Substitutions in a minibinder against a Bacteroides lipocalin-like protein

The binder covers a patch of β-strands and adjoining loops on a lipocalin-like domain-containing protein from Bacteroides, a surface that mixes aromatic and aliphatic side chains with polar and charged ones. It is a helical minibinder of 65 residues that faces the target mainly through helices 2 and 3. All structures and binding effects described here are computed, and none has been measured.

Target sequence: MKKGILLLFVALMAFTSCGEKFGHRYLDGMWQMQRIEYKDGNAETPLDTYFSFQMDIINLRRYGEFYGTYTYENDSMHIQILDATAEQMKTFGMDARVQDFAVEKLNSNKLILRSDYARLELRKY

Starting binder sequence: SFEAAKKEFRELAEEFKELAKESPTNQRRAEILLGIAPKSEAPAQALIELVQFFMEKHKKEQAQQ

In silico complex, binder last:
């Protein structure tokens, strides 16, 4: 049952690839935070934290749930979360609701995002 | 109320779907937004803002054509 739902999701992604590109082809789906590395050398492993991407929509989930938009061009990602405070965003390794990231790695398995505030390591879920 | 705000979100997402009926991309966005409504724990006002963001983006793109 769950595998059938996942297979349908993959098929829908293939059909929706005609038209505008919204990111790298591996990006769509759910990513589990493995590590947040801060500027001062401190780090967290908040495994209950998820980033999800579909088209140009992003979802952040941990204790709460937040939606926003993103763009991805030239290994740069711009995230804009709607109706959130900077303090709420810190639980996701962001210091504001609008954050620019360099995409240091993106493949089928791993996503690494770096900003001036933190480096985020995520695994495909 | 919570249910009234969720109803407003769904109605706005349906309005967006009709507004952008000639855009396959925006039709897909509208369907994603409508699928969010029954499952999301996000405040309904934030979801309304998300729909409004895409509606305004669509109107700007139409005005540039």
């Amino acid at each position: 049952m769950k595998k059938g739902i996942l297979l349908l999701f993959v098929a829908l992604m293939a059909f929706t690839s005609c038209g505008e590109k919204f990111g790298h082809r591996y990006l769509d789906g759910m990513w589990q935070m493995q590590r947040i590395e801060y500027k001062d050398g401190n780090a967290e492993t908040p495994l209950d934290t998820y980033f999800s991407f579909q088209m140009d929509i992003i979802n952040l989930r941990r204790y709460g749930e937040f939606y926003g938009t993103y763009t991805y061009e030239n290994d740069s990602m711009h995230i804009q979360i709607l109706d959130a405070t900077a303090e709420q965003m810190k639980t996701f390794g962001m210091d504001a609701r609008v954050q620019d990231f360099a995409v240091e790695k993106l493949n089928s398995n791993k996503l690494i995002l770096r900003s001036d505030y933190a480096r985020l390591e995520l695994r495909k879920y | 109320s919570f249910e009234a705000a969720k109803k407003e979100f769904r109605e706005l997402a349906e309005e967006f779907k009709e507004l952008a009926k000639e855009s396959p991309t925006n039709q897909r966005r509208a369907e994603i937004l409508l699928g969010i409504a029954p499952k999301s724990e996000a405040p309904a006002q934030a979801l309304i803002e998300l729909v409004q963001f895409f509606m305004e983006k669509h109107k700007k793109e139409q005005a540039q054509q």

Each step modifies the template, the best design so far, and is compared with it. The starting binder is the first template, and all substitutions are in the binder.

Step 1, F54H in helix 3, is predicted to weaken binding. The phenylalanine rests against target D56, I57 and T69, whereas histidine only grazes them. Binder L33 gains contact with target I57, but the smaller, more polar ring appears to cover this patch less well.

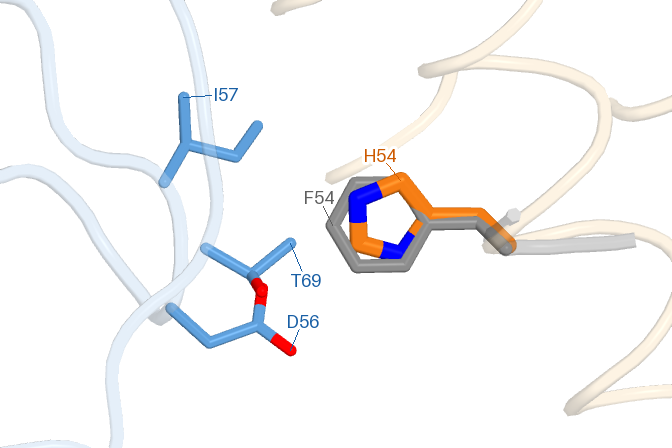
F54H beside target D56, I57 and T69, with the old side chain in gray, the new one in orange and target residues in blue. Throughout, dashed lines are the polar contacts of just the one model drawn; the text goes by what most predictions agree on, which may be fewer bonds.

In step 2, I32D in helix 2 gives a large predicted loss. The isoleucine lies against target Q54, M55 and I57, and with aspartate the binder cannot be placed reliably. A short, charged side chain probably pays to shed water here without replacing the nonpolar packing.

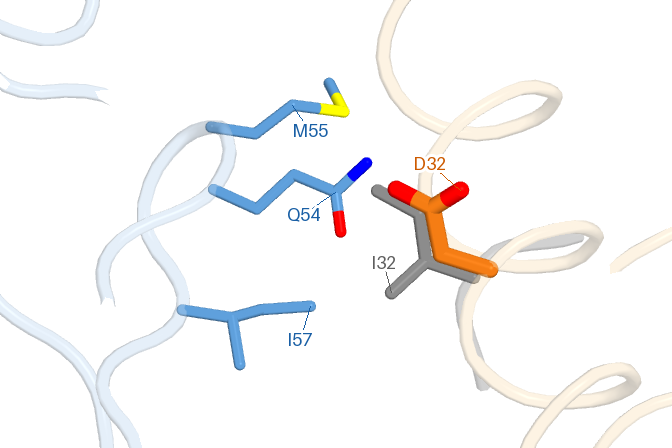
I32D, laid onto the template's pose, with target Q54, M55 and I57.

With L47F in step 3, the design is predicted to bind more weakly. Either side chain at this helix 3 position meets target Y67, but binder S40 and E41 lose their hydrogen bonds to target E65, and binder A42 leaves Y67. The bulkier ring may displace these neighbors.

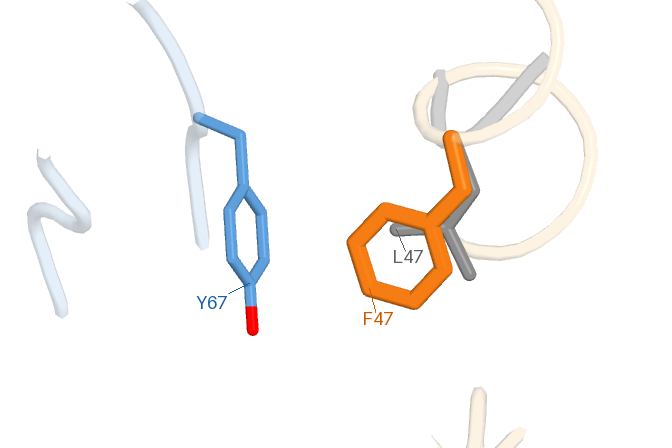
L47F and target Y67, with the old binder laid onto the new pose.

Step 4, E49V in helix 3, is predicted to strengthen binding. Glutamate only skims target L82 and D83, whereas valine settles against L82, which binder F53 now reaches too. A compact nonpolar group plausibly suits the leucine and removes a negative charge near the aspartate. The E49V design becomes the template.

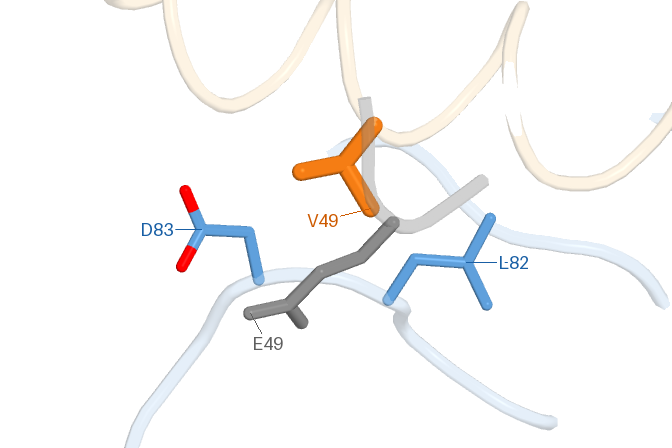
E49V with target L82 and D83.

Step 5, T25K/R29Y in helix 2, is predicted to be very harmful. In the template, T25 hydrogen-bonds to target E20 and touches F22, while R29 lies along target F22 and M55 and forms a salt bridge with D56. The variant has no dependable bound structure. Removing the charge pair may matter, but the two substitutions cannot be separated.

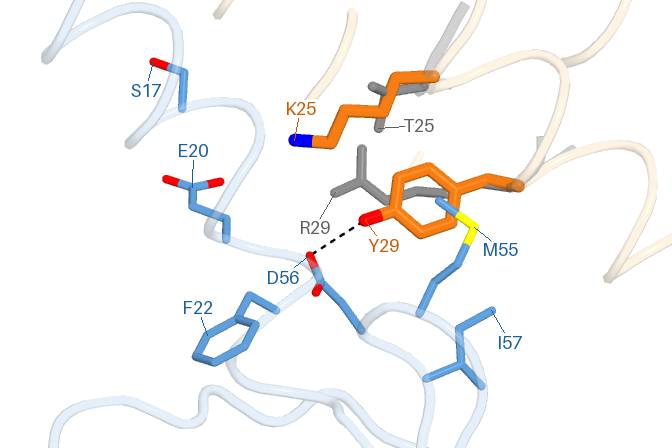
T25K/R29Y near target E20, F22, M55 and D56.

L50N, in step 6, is expected to make a much weaker binder. This helix 3 leucine contacts target Y67 and L82. Asparagine keeps L82 and hydrogen-bonds to the backbone of target G68, but gives up Y67, and the binder's hydrogen bonds to target E65 disappear. The new polar bond seems a poor exchange for hydrophobic packing.

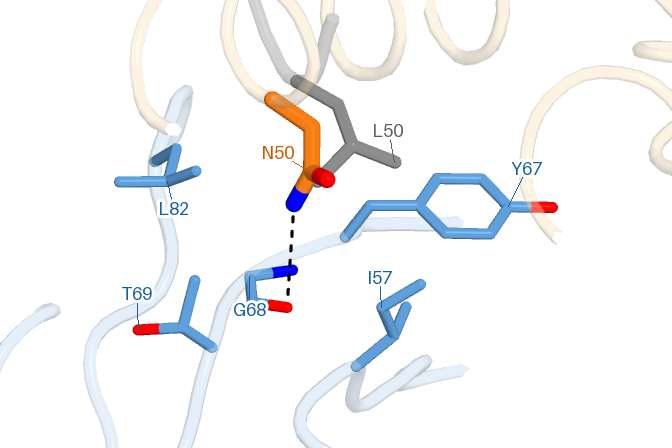
L50N among target I57, Y67, G68, T69 and L82.

Step 7, L33K in helix 2, brings a large predicted loss. The leucine makes only glancing contact with target I57, yet lysine leaves the binding mode uncertain. So light a contact does not explain the result, although a charge may be poorly tolerated near this nonpolar residue.

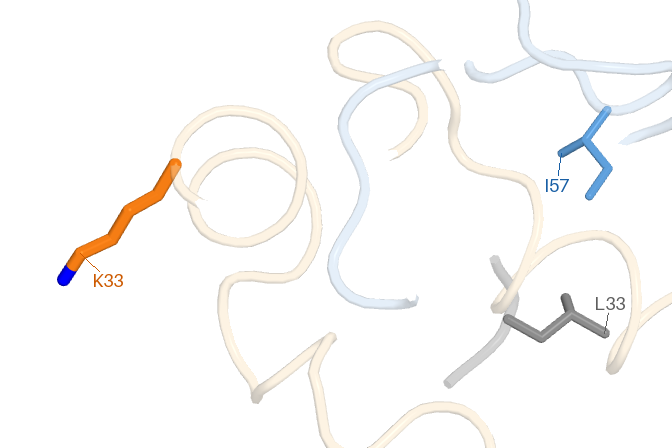
L33K, laid onto the template's pose, beside target I57.

In step 8, F54L is predicted to be harmful. Leucine keeps no lasting contact with target D56, I57 or T69, and binder I32 also parts from I57. Together with the histidine result, this suggests that position 54 needs size and reach as well as hydrophobic character.

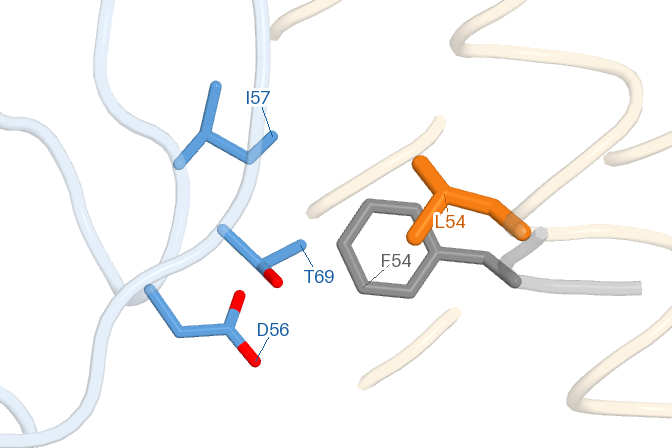
F54L with target D56, I57 and T69.

Step 9, F54Y, is predicted to leave binding about the same. Tyrosine preserves the packing against target D56, I57 and T69 and adds a hydrogen bond to D56. The shared six-membered ring appears to be what matters, with no clear benefit from the hydroxyl. The template retains F54.

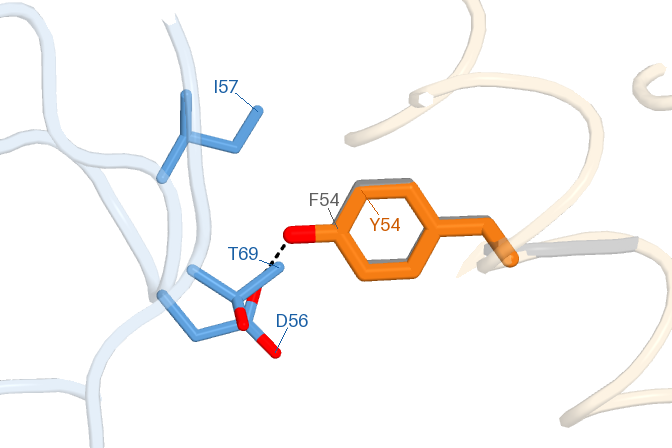
F54Y and target D56, I57 and T69, with the old binder laid onto the new pose.

For I32G in step 10, the predicted loss is large. Packing against target Q54, M55 and I57 shrinks to a faint touch on M55, and the binder shifts, losing hydrogen bonds to target E65. Since glycine adds no charge, the missing bulk is a likely cause, perhaps along with a less stable helix.

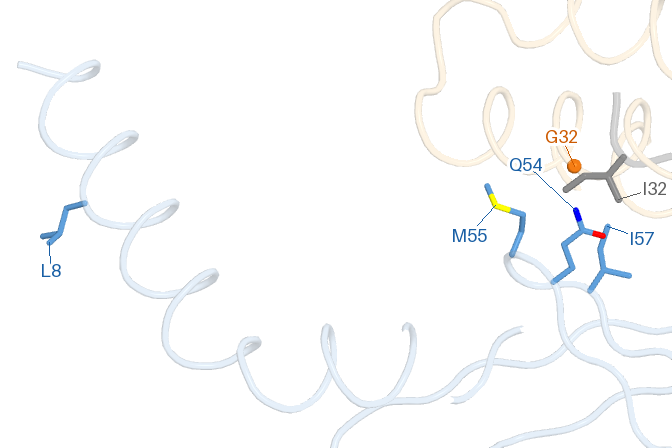
I32G near target Q54, M55 and I57.

Step 11, S40I/L47Q, is predicted to weaken binding sharply. Binder S40, in the loop before helix 3, hydrogen-bonds to target E65, and both original residues touch target Y67. No reliable complex emerges for the variant. Isoleucine lacks the hydroxyl and glutamine makes a nonpolar contact polar, so either could be responsible.

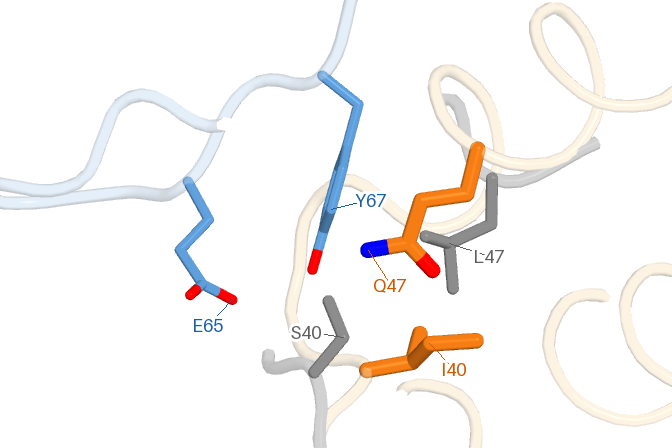
S40I/L47Q with target E65 and Y67.

With V49W in step 12, the design is expected to be a far weaker binder. Tryptophan reaches target D83 as well as L82, but binder F53 loses its contact with L82. The large ring may crowd a site that valine can share with F53.

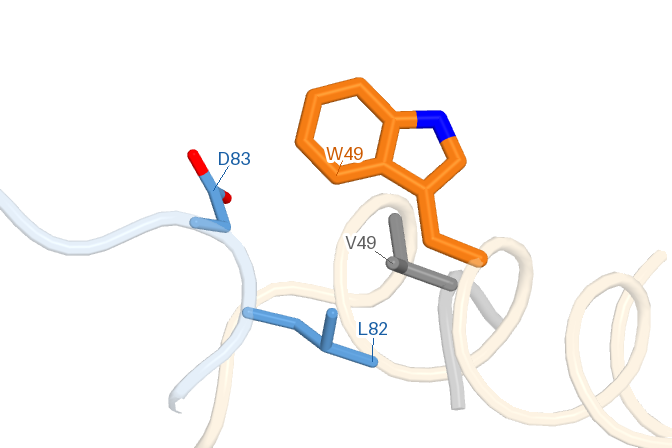
V49W beside target L82 and D83.

Step 13, I32E/Q45R, gives a predicted loss. Glutamate at position 32 retains target Q54 but loses M55 and I57. In helix 3, Q45 brushes target D83, while arginine finds no stable partner. The binder shifts and loses hydrogen bonds to target E65. The earlier results at position 32 point toward the glutamate, although this step does not isolate it.

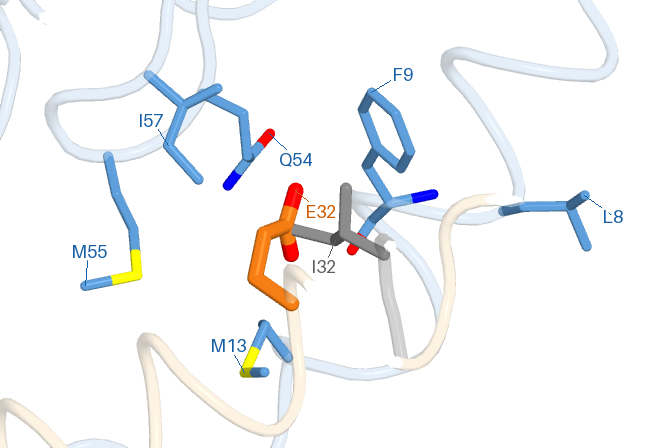
I32E near target Q54, M55 and I57.

Step 14, E31G/Q45R, is predicted to strengthen binding greatly. Neither glutamate nor glycine at position 31 in helix 2 makes sustained contact with the target, and neither does R45. Instead the binder repositions, bringing its L33 against target I57, P43 against target E65 and V49 against target D83. Binder I36 leaves target Y67, and S40 and E41 lose their hydrogen bonds to target E65. Contacts at the substituted positions do not explain the gain, and neither substitution can be credited alone. Both join E49V in the template.

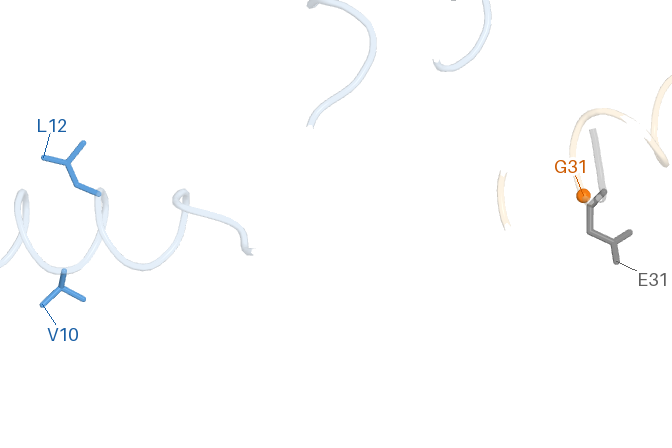
E31G with target V10 and L12.

In step 15, R28E/I32H is predicted to be very harmful. Both original helix 2 residues lean on target M55, with I32 also covering Q54 and I57, and the variant cannot be positioned with confidence. The result fits a preference for nonpolar bulk at position 32, although the charge reversal may contribute.

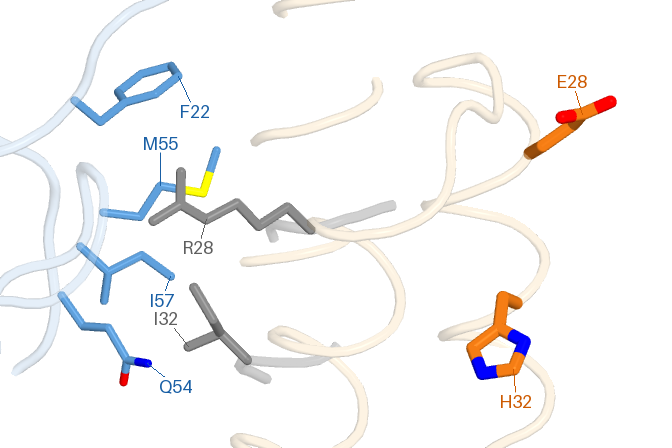
R28E/I32H, laid onto the template's pose, with target F22, Q54, M55 and I57.

R28E/F53Y, in step 16, produces a large predicted loss. In the template, R28 contacts target M55, and F53 in helix 3 contacts target T69 and L82. The variant's placement is unresolved. R28E is shared with the previous step, which makes it suspect, but the added hydroxyl at position 53 could also be unfavorable.

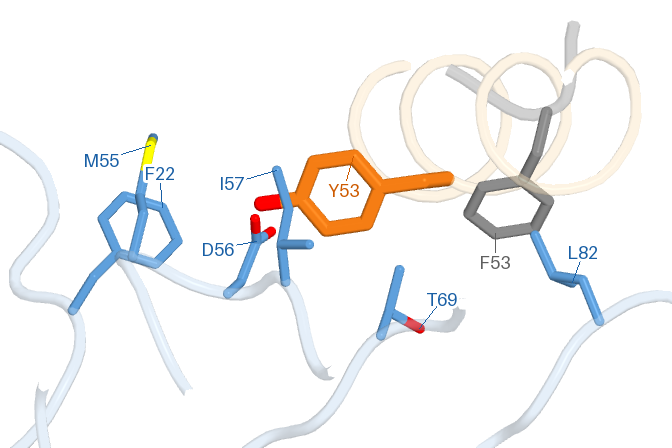
F53Y, laid onto the template's pose, with target residues including T69 and L82.

With R28W/L50F in step 17, the design is predicted to bind much more weakly. Tryptophan keeps target M55 and adds F22, while phenylalanine keeps target Y67 and G68 and trades L82 for I57 and T69. Meanwhile binder L33, V49 and F53 lose target I57, D83 and T69, respectively. One or both larger side chains may gain contacts at their neighbors' expense.

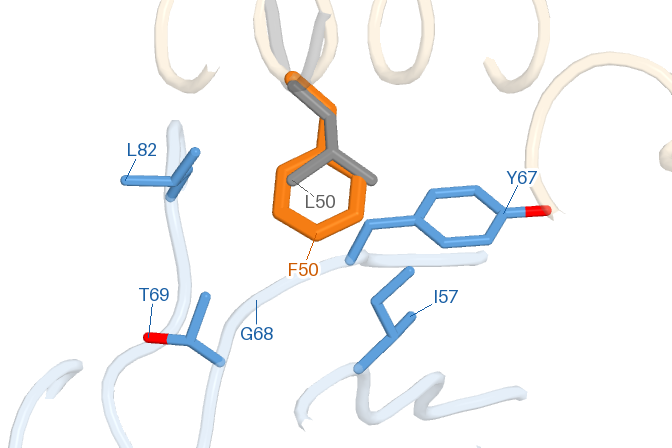
L50F and target I57, Y67, G68, T69 and L82, with the old binder laid onto the new pose.

The best design overall is E31G/Q45R/E49V. Its interface is modeled with confidence, and it is predicted to bind far more tightly than the starting binder.

Final binder sequence: SFEAAKKEFRELAEEFKELAKESPTNQRRAGILLGIAPKSEAPARALIVLVQFFMEKHKKEQAQQ

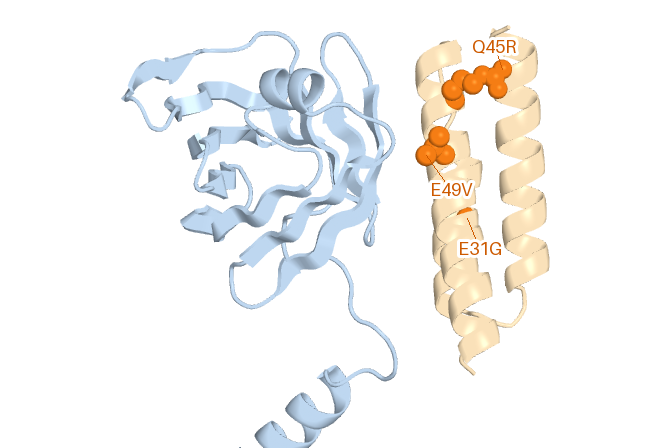
The final complex, with the target in pale blue, the binder in pale orange and side chains that differ from the start as orange spheres.

The predictions favor a binder that lays well-fitted nonpolar side chains across this target's strands and neighboring loops. On helix 2, they favor isoleucine at position 32 against target Q54, M55 and I57, and leucine at position 33 beside I57. Nearby, binder T25 meets target F22, R28 meets target M55, and R29 pairs with target D56, although these positions are only varied in double substitutions. On helix 3, the preferred residues are leucines at 47 and 50 against target Y67, a compact valine at 49 sharing target L82 with binder L50 and F53, and phenylalanine or tyrosine at 54 over target I57 and T69. Binder G31 and R45 are favored as a pair, apparently through an indirect effect.

The predictions disfavor charge at positions 32 and 33, glycine at 32, a polar amide at 50, smaller side chains at 54, and bulky aromatics at 47 and 49. An added hydrogen bond or a wider reach does not by itself yield a predicted gain, particularly when neighboring packing is lost.